The surface that this nanobody covered lay across the helices, strands and loops of a bacterial nuclear transport factor 2 family protein. It combined a hydrophobic pocket with a rim of aromatic, polar and charged side chains.

Target sequence: MMQSNKEIAVSFLKDVSSGNVFEAYEKYASIEFKHHNLYYKGDLISLRNGMYESQQNFPHKILEVKQIIAEGDTVMTHSHVKLKQDDLGFILAHIFKIKDGKIIELWDFGQVIIENSPNENGPF

Starting nanobody: QVQLQESGGGSVQAGGSLRLSCVASGSTSGIYKMDWYRQAPGKQRELVAGITSDGSINYGDFVKGRFTISRDNAKNTVYLQMDSLKPEDTAVYYCAALVVLRAFADRWYWGHGTQVTVSS

Structure prediction before any mutation:
Amino acid sequence: MMQSNKEIAVSFLKDVSSGNVFEAYEKYASIEFKHHNLYYKGDLISLRNGMYESQQNFPHKILEVKQIIAEGDTVMTHSHVKLKQDDLGFILAHIFKIKDGKIIELWDFGQVIIENSPNENGPF
Amino acid sequence: QVQLQESGGGSVQAGGSLRLSCVASGSTSGIYKMDWYRQAPGKQRELVAGITSDGSINYGDFVKGRFTISRDNAKNTVYLQMDSLKPEDTAVYYCAALVVLRAFADRWYWGHGTQVTVSS
């Protein structure tokens, strides 16, 4: 069954957050993959290794995709990520460029969820 | 960047006690966990004790109640009280901190280590 670009993006995020990091990159990332996470070198191997190490540090991450929009080759996801069950967590957005069923480029950005926010609407 | 400075190492007779300290400096707000590891010559580095930002504590199996980890958040300092020391505890002891920078960016930082030598 052929996966849509939306399905590819969500599957990638679920796999990297659930302990299947090497498998996620093998299945969904192009060999020409590049990324814009500013805490790592911009190549596939650097981010994959960083995500793998993070999964070892936090093996029980919870990732919930709240919204997803796609147009052409671009997918944007809006997610709640917790490093463990009791965390407030993070608001996290990813932008994927996908060609021929493979992710070729990835951006990420977001906010740390704070206690006692003045915003009555909350993070989601 | 987080910098870690260990102190309190030295030489002690078997059965004695030492207290190690590790002070964190720099961008410390993201510290999730601080650990003590040790490495004896020719052996792999092994976990001694760890404490998370929410106060959860874990120990390596060999500790068997002889060591106690604690922290002083106001000083960004973690302590390792080592009692009933044995020659087998001789090693370099390293402080390590797991810093969460954001959801998919976390990093371990390591101190330079402090030598503990236990004489029989």
């Amino acid at each position: 069954m052929m996966q849509s670009n939306k399905e590819i993006a969500v599957s990638f995020l679920k796999d990297v957050s659930s302990g299947n990091v090497f498998e996620a990159y093998e299945k969904y990332a192009s060999i020409e993959f590049k990324h814009h996470n500013l805490y790592y070198k911009g190549d596939l191997i650097s981010l994959r290794n960083g995500m793998y190490e993070s999964q070892q540090n936090f093996p029980h991450k919870i990732l919930e995709v709240k919204q997803i929009i796609a147009e052409g080759d671009t997918v944007m996801t809006h997610s709640h990520v917790k490093l463990k069950q009791d965390d407030l967590g993070f608001i996290l957005a990813h932008i994927f460029k996908i060609k021929d069923g493979k992710i070729i480029e990835l951006w990420d950005f977001g906010q740390v969820i704070i206690e006692n926010s003045p915003n009555e609407n909350g993070p989601f | 960047q987080v910098q870690l400075q260990e102190s309190g190492g030295g030489s002690v007779q078997a059965g004695g006690s030492l207290r190690l300290s590790c002070v964190a400096s720099g961008s410390t707000s993201g510290i999730y966990k601080m650990d003590w590891y040790r490495q004896a010559p020719g052996k792999q580095r092994e976990l001694v004790a760890g404490i998370t930002s929410d106060g959860s504590i874990n120990y390596g199996d060999f500790v068997k109640g002889r060591f106690t980890i604690s922290r002083d958040n106001a000083k960004n300092t973690v302590y390792l009280q080592m009692d009933s020391l044995k020659p087998e505890d001789t090693a370099v002891y390293y402080c390590a901190a797991l810093v969460v920078l954001r959801a998919f960016a976390d990093r371990w930082y390591w101190g330079h280590g402090t030598q503990v030598t236990v004489s029989s």

Numbering runs sequentially along each chain, without an antibody scheme. Every structure and outcome here came from prediction, not from experiment.

At the start, the binder's CDR3 loop made most of the contacts, placing F104 among target V16, M51, L63, L92 and H94. In CDR1, Y32 rested against target F58, and in CDR2, D54 formed a salt bridge with target K84. Each step made substitutions in the baseline, the best binder so far.

## Step 1: An aromatic and an arginine

With Y32W and R102G, the modelled interface improved. The larger ring in CDR1 kept target F58 and also reached L83, K84 and D87. Glycine gave up the arginine's salt bridge to target D108, but its neighbours formed new backbone hydrogen bonds to target Y39, Y40 and K61, perhaps because the loop could settle differently. Both substitutions entered the baseline.

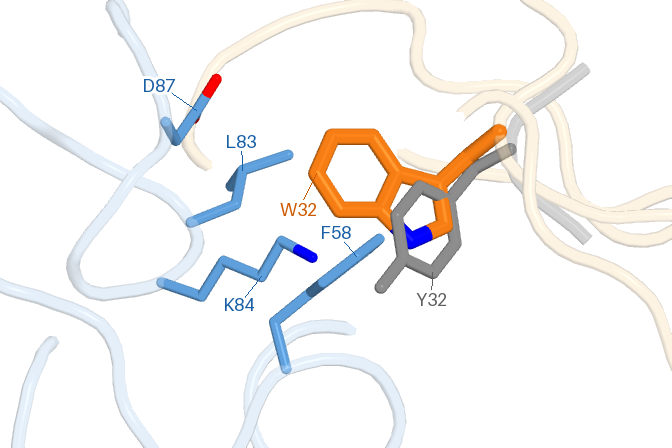
Y32W beside target F58, L83, K84 and D87, with the old side chain gray, the new one orange and the target blue. Here and below, any dashes link polar atoms that lie close in one sampled model; the text counts only contacts that most of the models share.

## Step 2: Threonines and a glycine

D54T, F104G, A105T and D106T ranked far lower, and the binder could not be placed reliably. Removing the pocket-filling ring and two interacting aspartates together was a plausible cause.

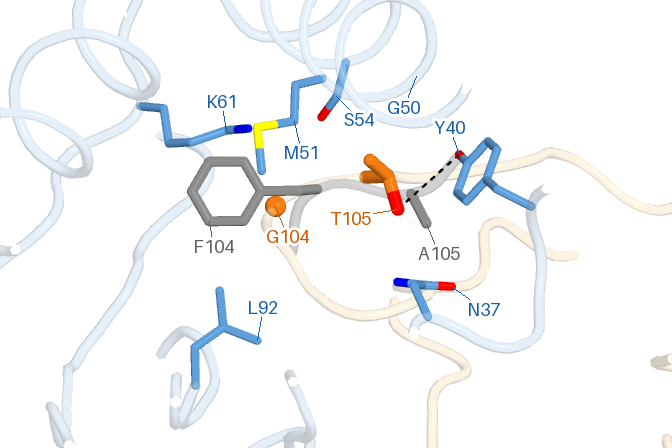
F104G and A105T near target Y40, M51 and L92.

## Step 3: CDR2 and the CDR3 tip

S56E, L101Y, A103P and F104W were predicted to improve binding. E56 joined D54 in pairing with target K84, while Y101 stayed against target Y39 without leucine's backbone hydrogen bond. P103 added target L92 to its hydrophobic neighbours and may have stiffened the loop.

Tryptophan, larger than phenylalanine and able to donate a hydrogen bond, kept the pocket contacts, extended to target S54 and K61, and bonded to Q55. All four were carried forward, their separate contributions unknown.

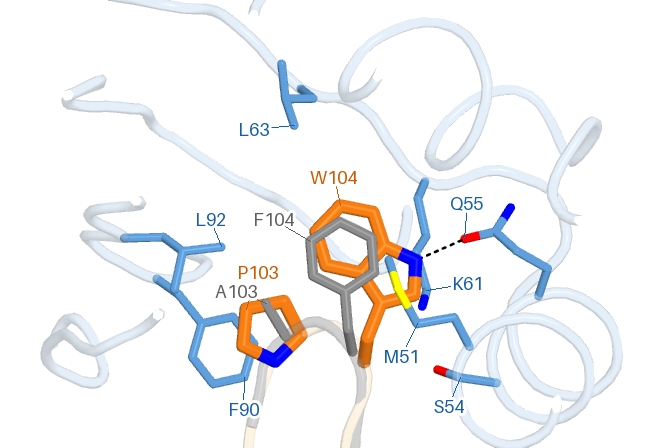
F104W and A103P among target M51, Q55, L63, F90 and L92.

## Step 4: Threonines and leucines

After E56T, P103T, D106L and R107L, the modelled interface deteriorated sharply, leaving no dependable pose. Leucine could not reproduce D106's hydrogen bonds to target S54 and N57, and the proline and E56's charge were gone too.

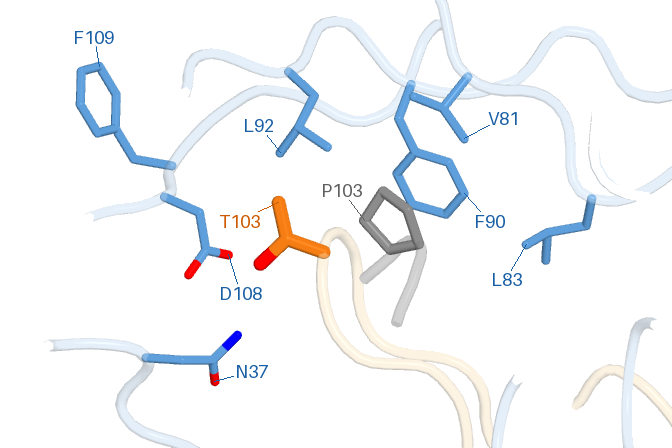
P103T, overlaid on the earlier design's pose, near target V81, F90 and L92.

## Step 5: Two methionines

L98M with Y101M ranked worse. Position 98 still touched target N57 and F58, and 101 still touched Y39, so the contacts did not explain the drop.

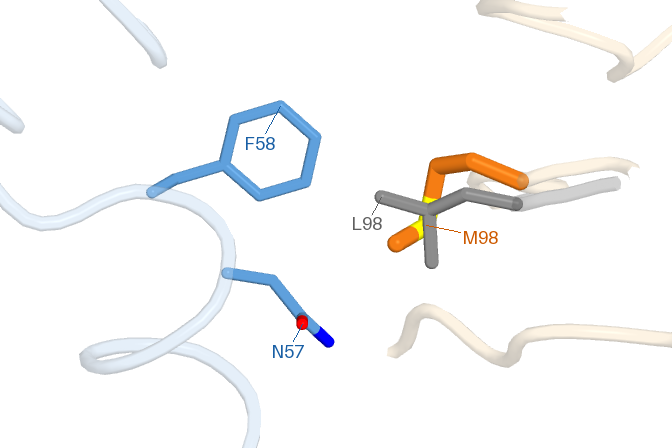
L98M beside target N57 and F58.

## Step 6: Moving an acid

D54G and Y101E were predicted to impair binding. Glycine lost the salt bridge to target K84. Glutamate remained against target Y39, but probably suited that aromatic face less well than another ring.

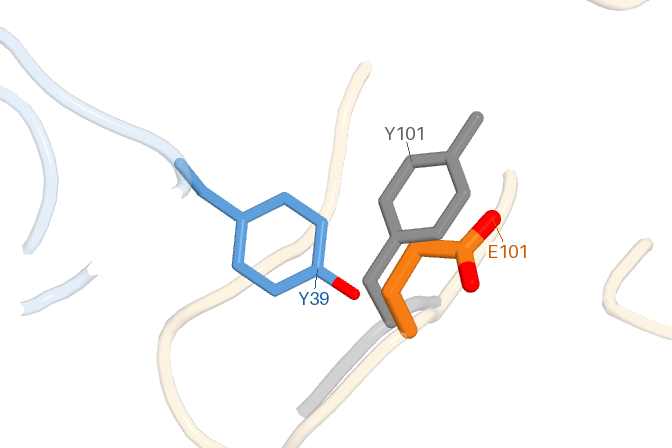
Y101E beside target Y39.

## Step 7: Longer polar side chains

D54E and D106Q left the ranking about level. E54 preserved the salt bridge to target K84, while Q106 traded hydrogen bonds to target S54 and N57 for a backbone bond to Y40. W32 also slipped away from target L83, K84 and D87, so those contacts seemed negotiable. The baseline stayed.

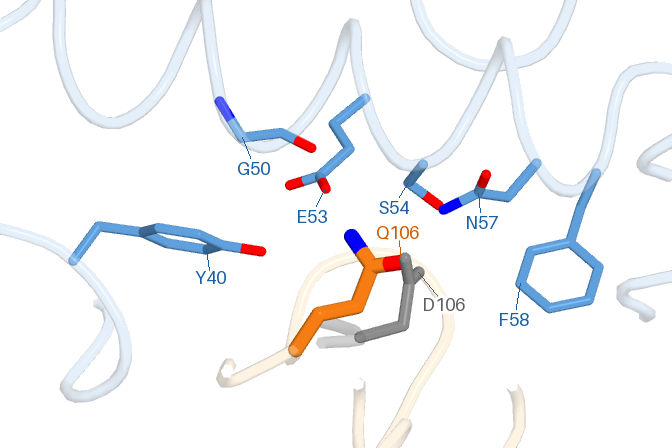
D106Q near target Y40, S54 and N57.

## Step 8: Isoleucines and a proline

W32Y, Y101I, G102P and A105I ranked much lower, with no trustworthy placement. Proline and branched side chains may have denied CDR3 the shape it needed.

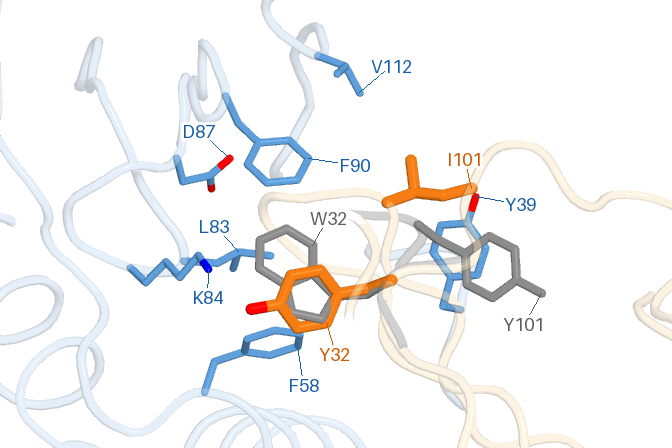
W32Y and Y101I, overlaid on the earlier design's pose, near target Y39, F58 and L83.

## Step 9: Three tryptophans and an aspartate

The modelled interface deteriorated greatly with W32F, W104F, D106S and W108Y. F32 reached only target F58, and F104 stayed in the pocket but lost target S54, Q55 and Y40. S106 kept its hydrogen bond to target N57, whereas Y108 merely grazed that residue. D54's salt bridge also disappeared.

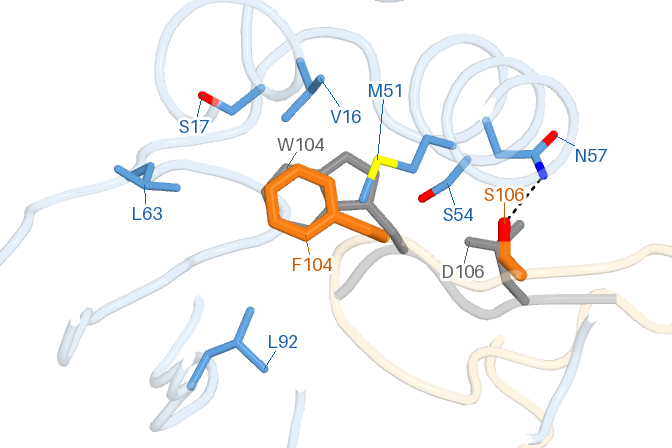
W104F and D106S near target M51, S54, N57 and L63.

## Step 10: Ring size and charge

W32Y, E56R, Y101L and W104F were predicted to impair binding severely. R56 put a positive charge beside target K84, presumably turning attraction into repulsion. L101 held on to target Y39, but both smaller rings covered less of the target.

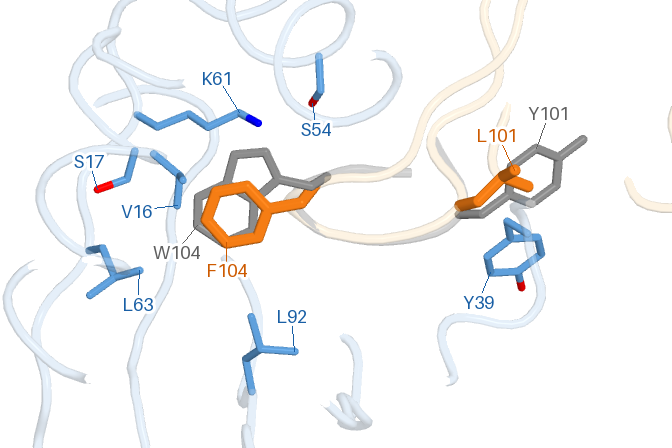
W104F and Y101L near target V16, Y39, L63 and L92.

## Step 11: Along CDR3

V100L, Y101A, P103R and D106I ranked far worse and gave no reliable pose. Among several possible causes, arginine brought bulk and charge to where proline had nestled against target V81, F90 and L92.

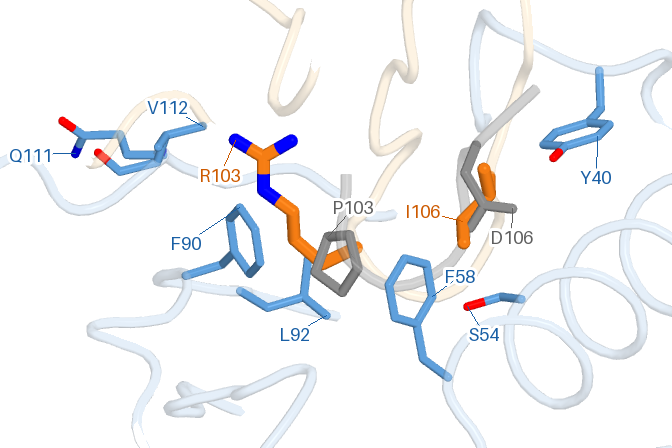
P103R and D106I near target S54, F58, F90 and L92.

## Step 12: Positions 100 and 102

V100Y and G102E made the modelled interface deteriorate markedly. Tyrosine touched the same target residues as valine: F58, L83 and F90. E102 gained a hydrogen bond to target N37 but sat near the like-charged target D108. Repulsion or crowding may have outweighed the new bond.

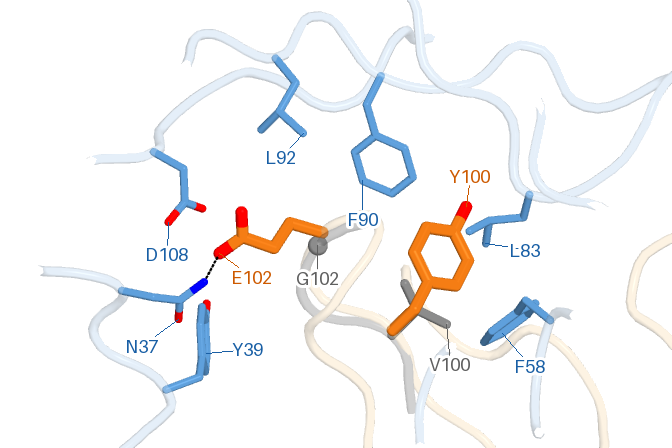
V100Y and G102E near target N37, F58, F90 and D108.

## Step 13: All three loops

A much lower rank followed W32R, D54Q, L98R and Y101L, and the pose was uncertain. Both arginines replaced hydrophobic partners of target F58, and glutamine removed an acid near target K84, probably a poor match for either patch.

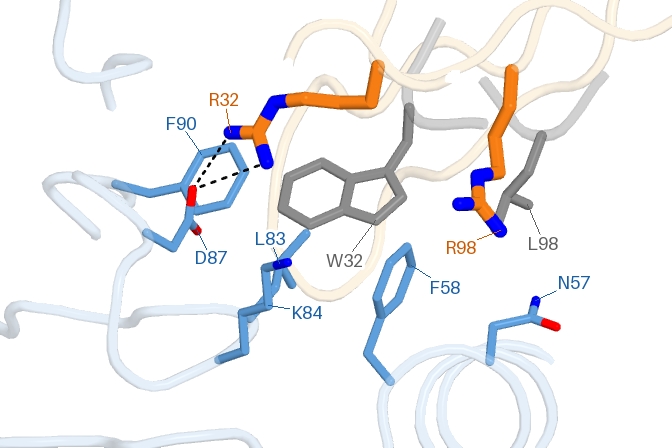
W32R and L98R near target N57, F58 and K84.

## Step 14: Tryptophans and a glutamate

W32Y, E56S, W104F and W108T were predicted to impair binding heavily. The short S56 and T108 made no lasting contact, forfeiting a salt bridge to target K84 and a hydrogen bond to target N57. Y32 and F104 again reached less far than tryptophan.

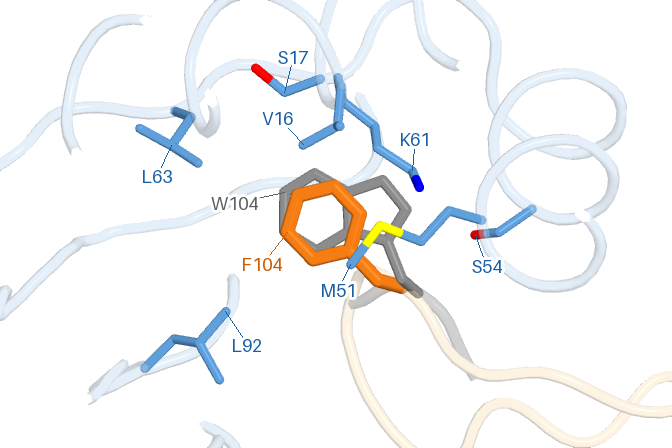
W104F among target V16, M51, L63 and L92.

## Step 15: An amide and the CDR3 tip

With D54N, Y101R, P103V and W104F, the design ranked far lower and lacked a credible pose. Neutralizing D54 while altering the residues that entered the pocket may have disturbed both anchoring points.

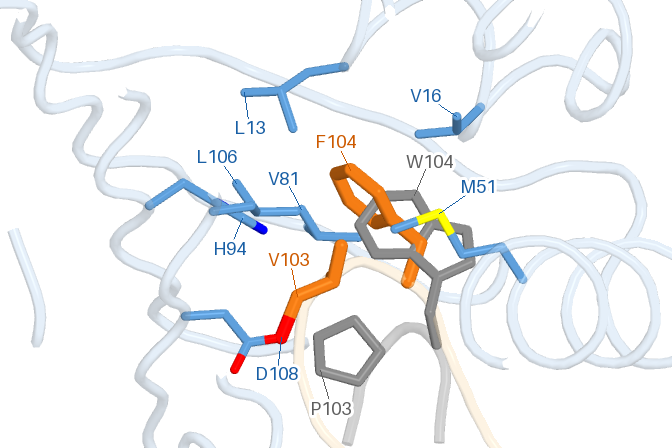
W104F and P103V near target V16, M51, V81 and H94.

## Step 16: Positions 32 and 105

W32F plus A105T ranked lower. Threonine added a hydrogen bond to target N37 and contact with Y40, but F32 retained only target F58. Elsewhere, E56 lost its salt bridge and W104 lost target S54 and L63, suggesting a shifted fit.

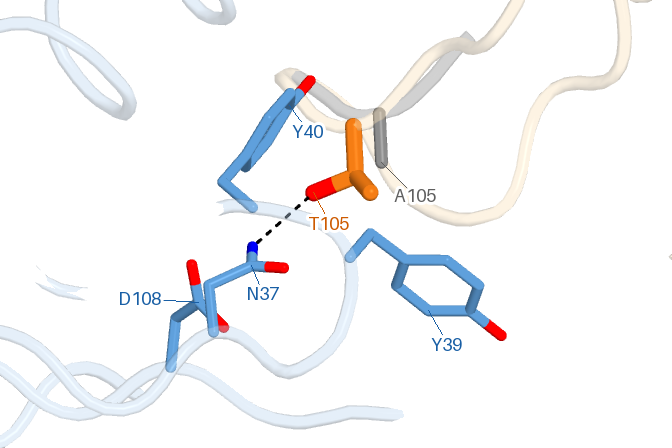
A105T beside target N37, Y39 and Y40.

## Step 17: Two charged residues

The modelled interface deteriorated with D54L and R107M. R107 had only brushed target Y39, and methionine found no steady partner. Leucine could not form the salt bridge to target K84, the likelier cost.

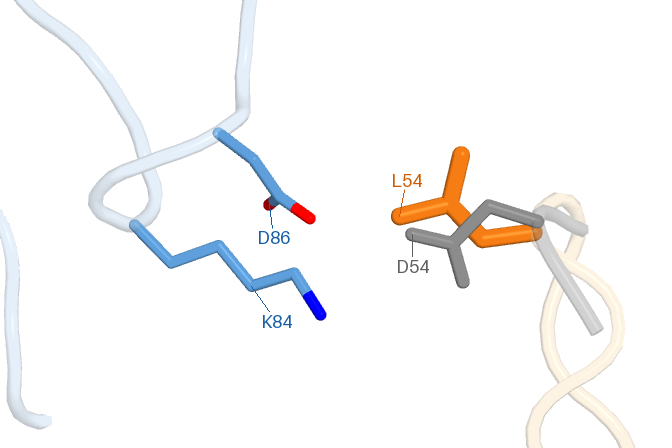
D54L near target K84 and D86.

## Step 18: Aromatics and a serine

W32Y, Y101L, W104F and D106S ranked worse. Y32 touched only target F58, F104 lost the hydrogen bond to target Q55, and S106 lost target S54. L101 remained against target Y39 and F104 kept its backbone bond to target Y40, which may have limited the decline.

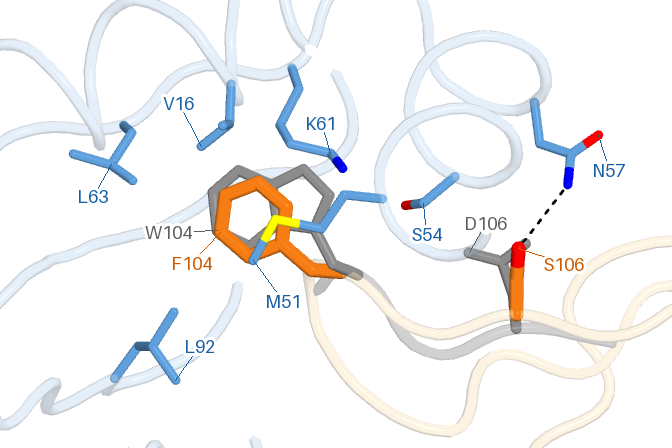
W104F and D106S near target M51, S54, N57 and K61.

## The design and its target

The best design was the baseline from step 3, carrying Y32W, S56E, L101Y, R102G, A103P and F104W. It ranked far higher than the start, although its predicted interface was only moderately confident.

Final nanobody: QVQLQESGGGSVQAGGSLRLSCVASGSTSGIWKMDWYRQAPGKQRELVAGITSDGEINYGDFVKGRFTISRDNAKNTVYLQMDSLKPEDTAVYYCAALVVYGPWADRWYWGHGTQVTVSS

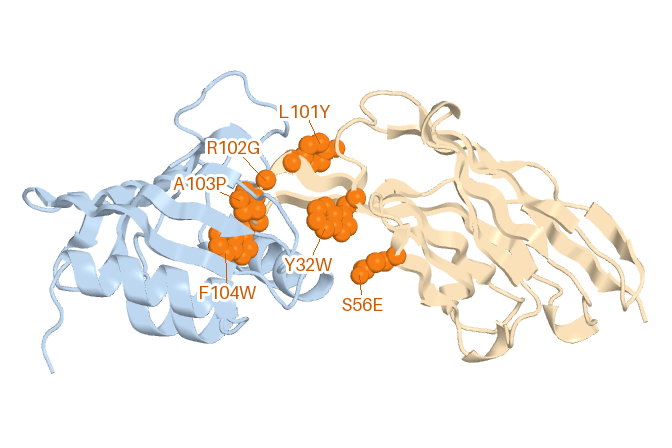
The whole final complex, with the target pale blue, the binder pale orange and side chains that differ from the start as orange spheres.

Because substitutions always came in groups, the preferences at individual positions remained inferences. The predictions favored a large aromatic, tryptophan, at binder position 104, filling the pocket of target V16, M51, L63 and L92 and bonding to Q55. They favored proline at 103 against target V81 and F90, with glycine before it. Around target F58, they favored hydrophobic W32, L98 and V100, and beside target Y39, Y101 and a small A105.

At the rim, they favored acids at binder positions 54 and 56 facing target K84, with aspartate or glutamate acceptable at 54. They also favored hydrogen-bonding side chains at 106 and 108 near target S54 and N57.

The predictions argued against shrinking the tryptophans, removing the acids near target K84, putting like charges beside target K84 or D108, and introducing bulk or charge into the compact hydrophobic stretch of CDR3.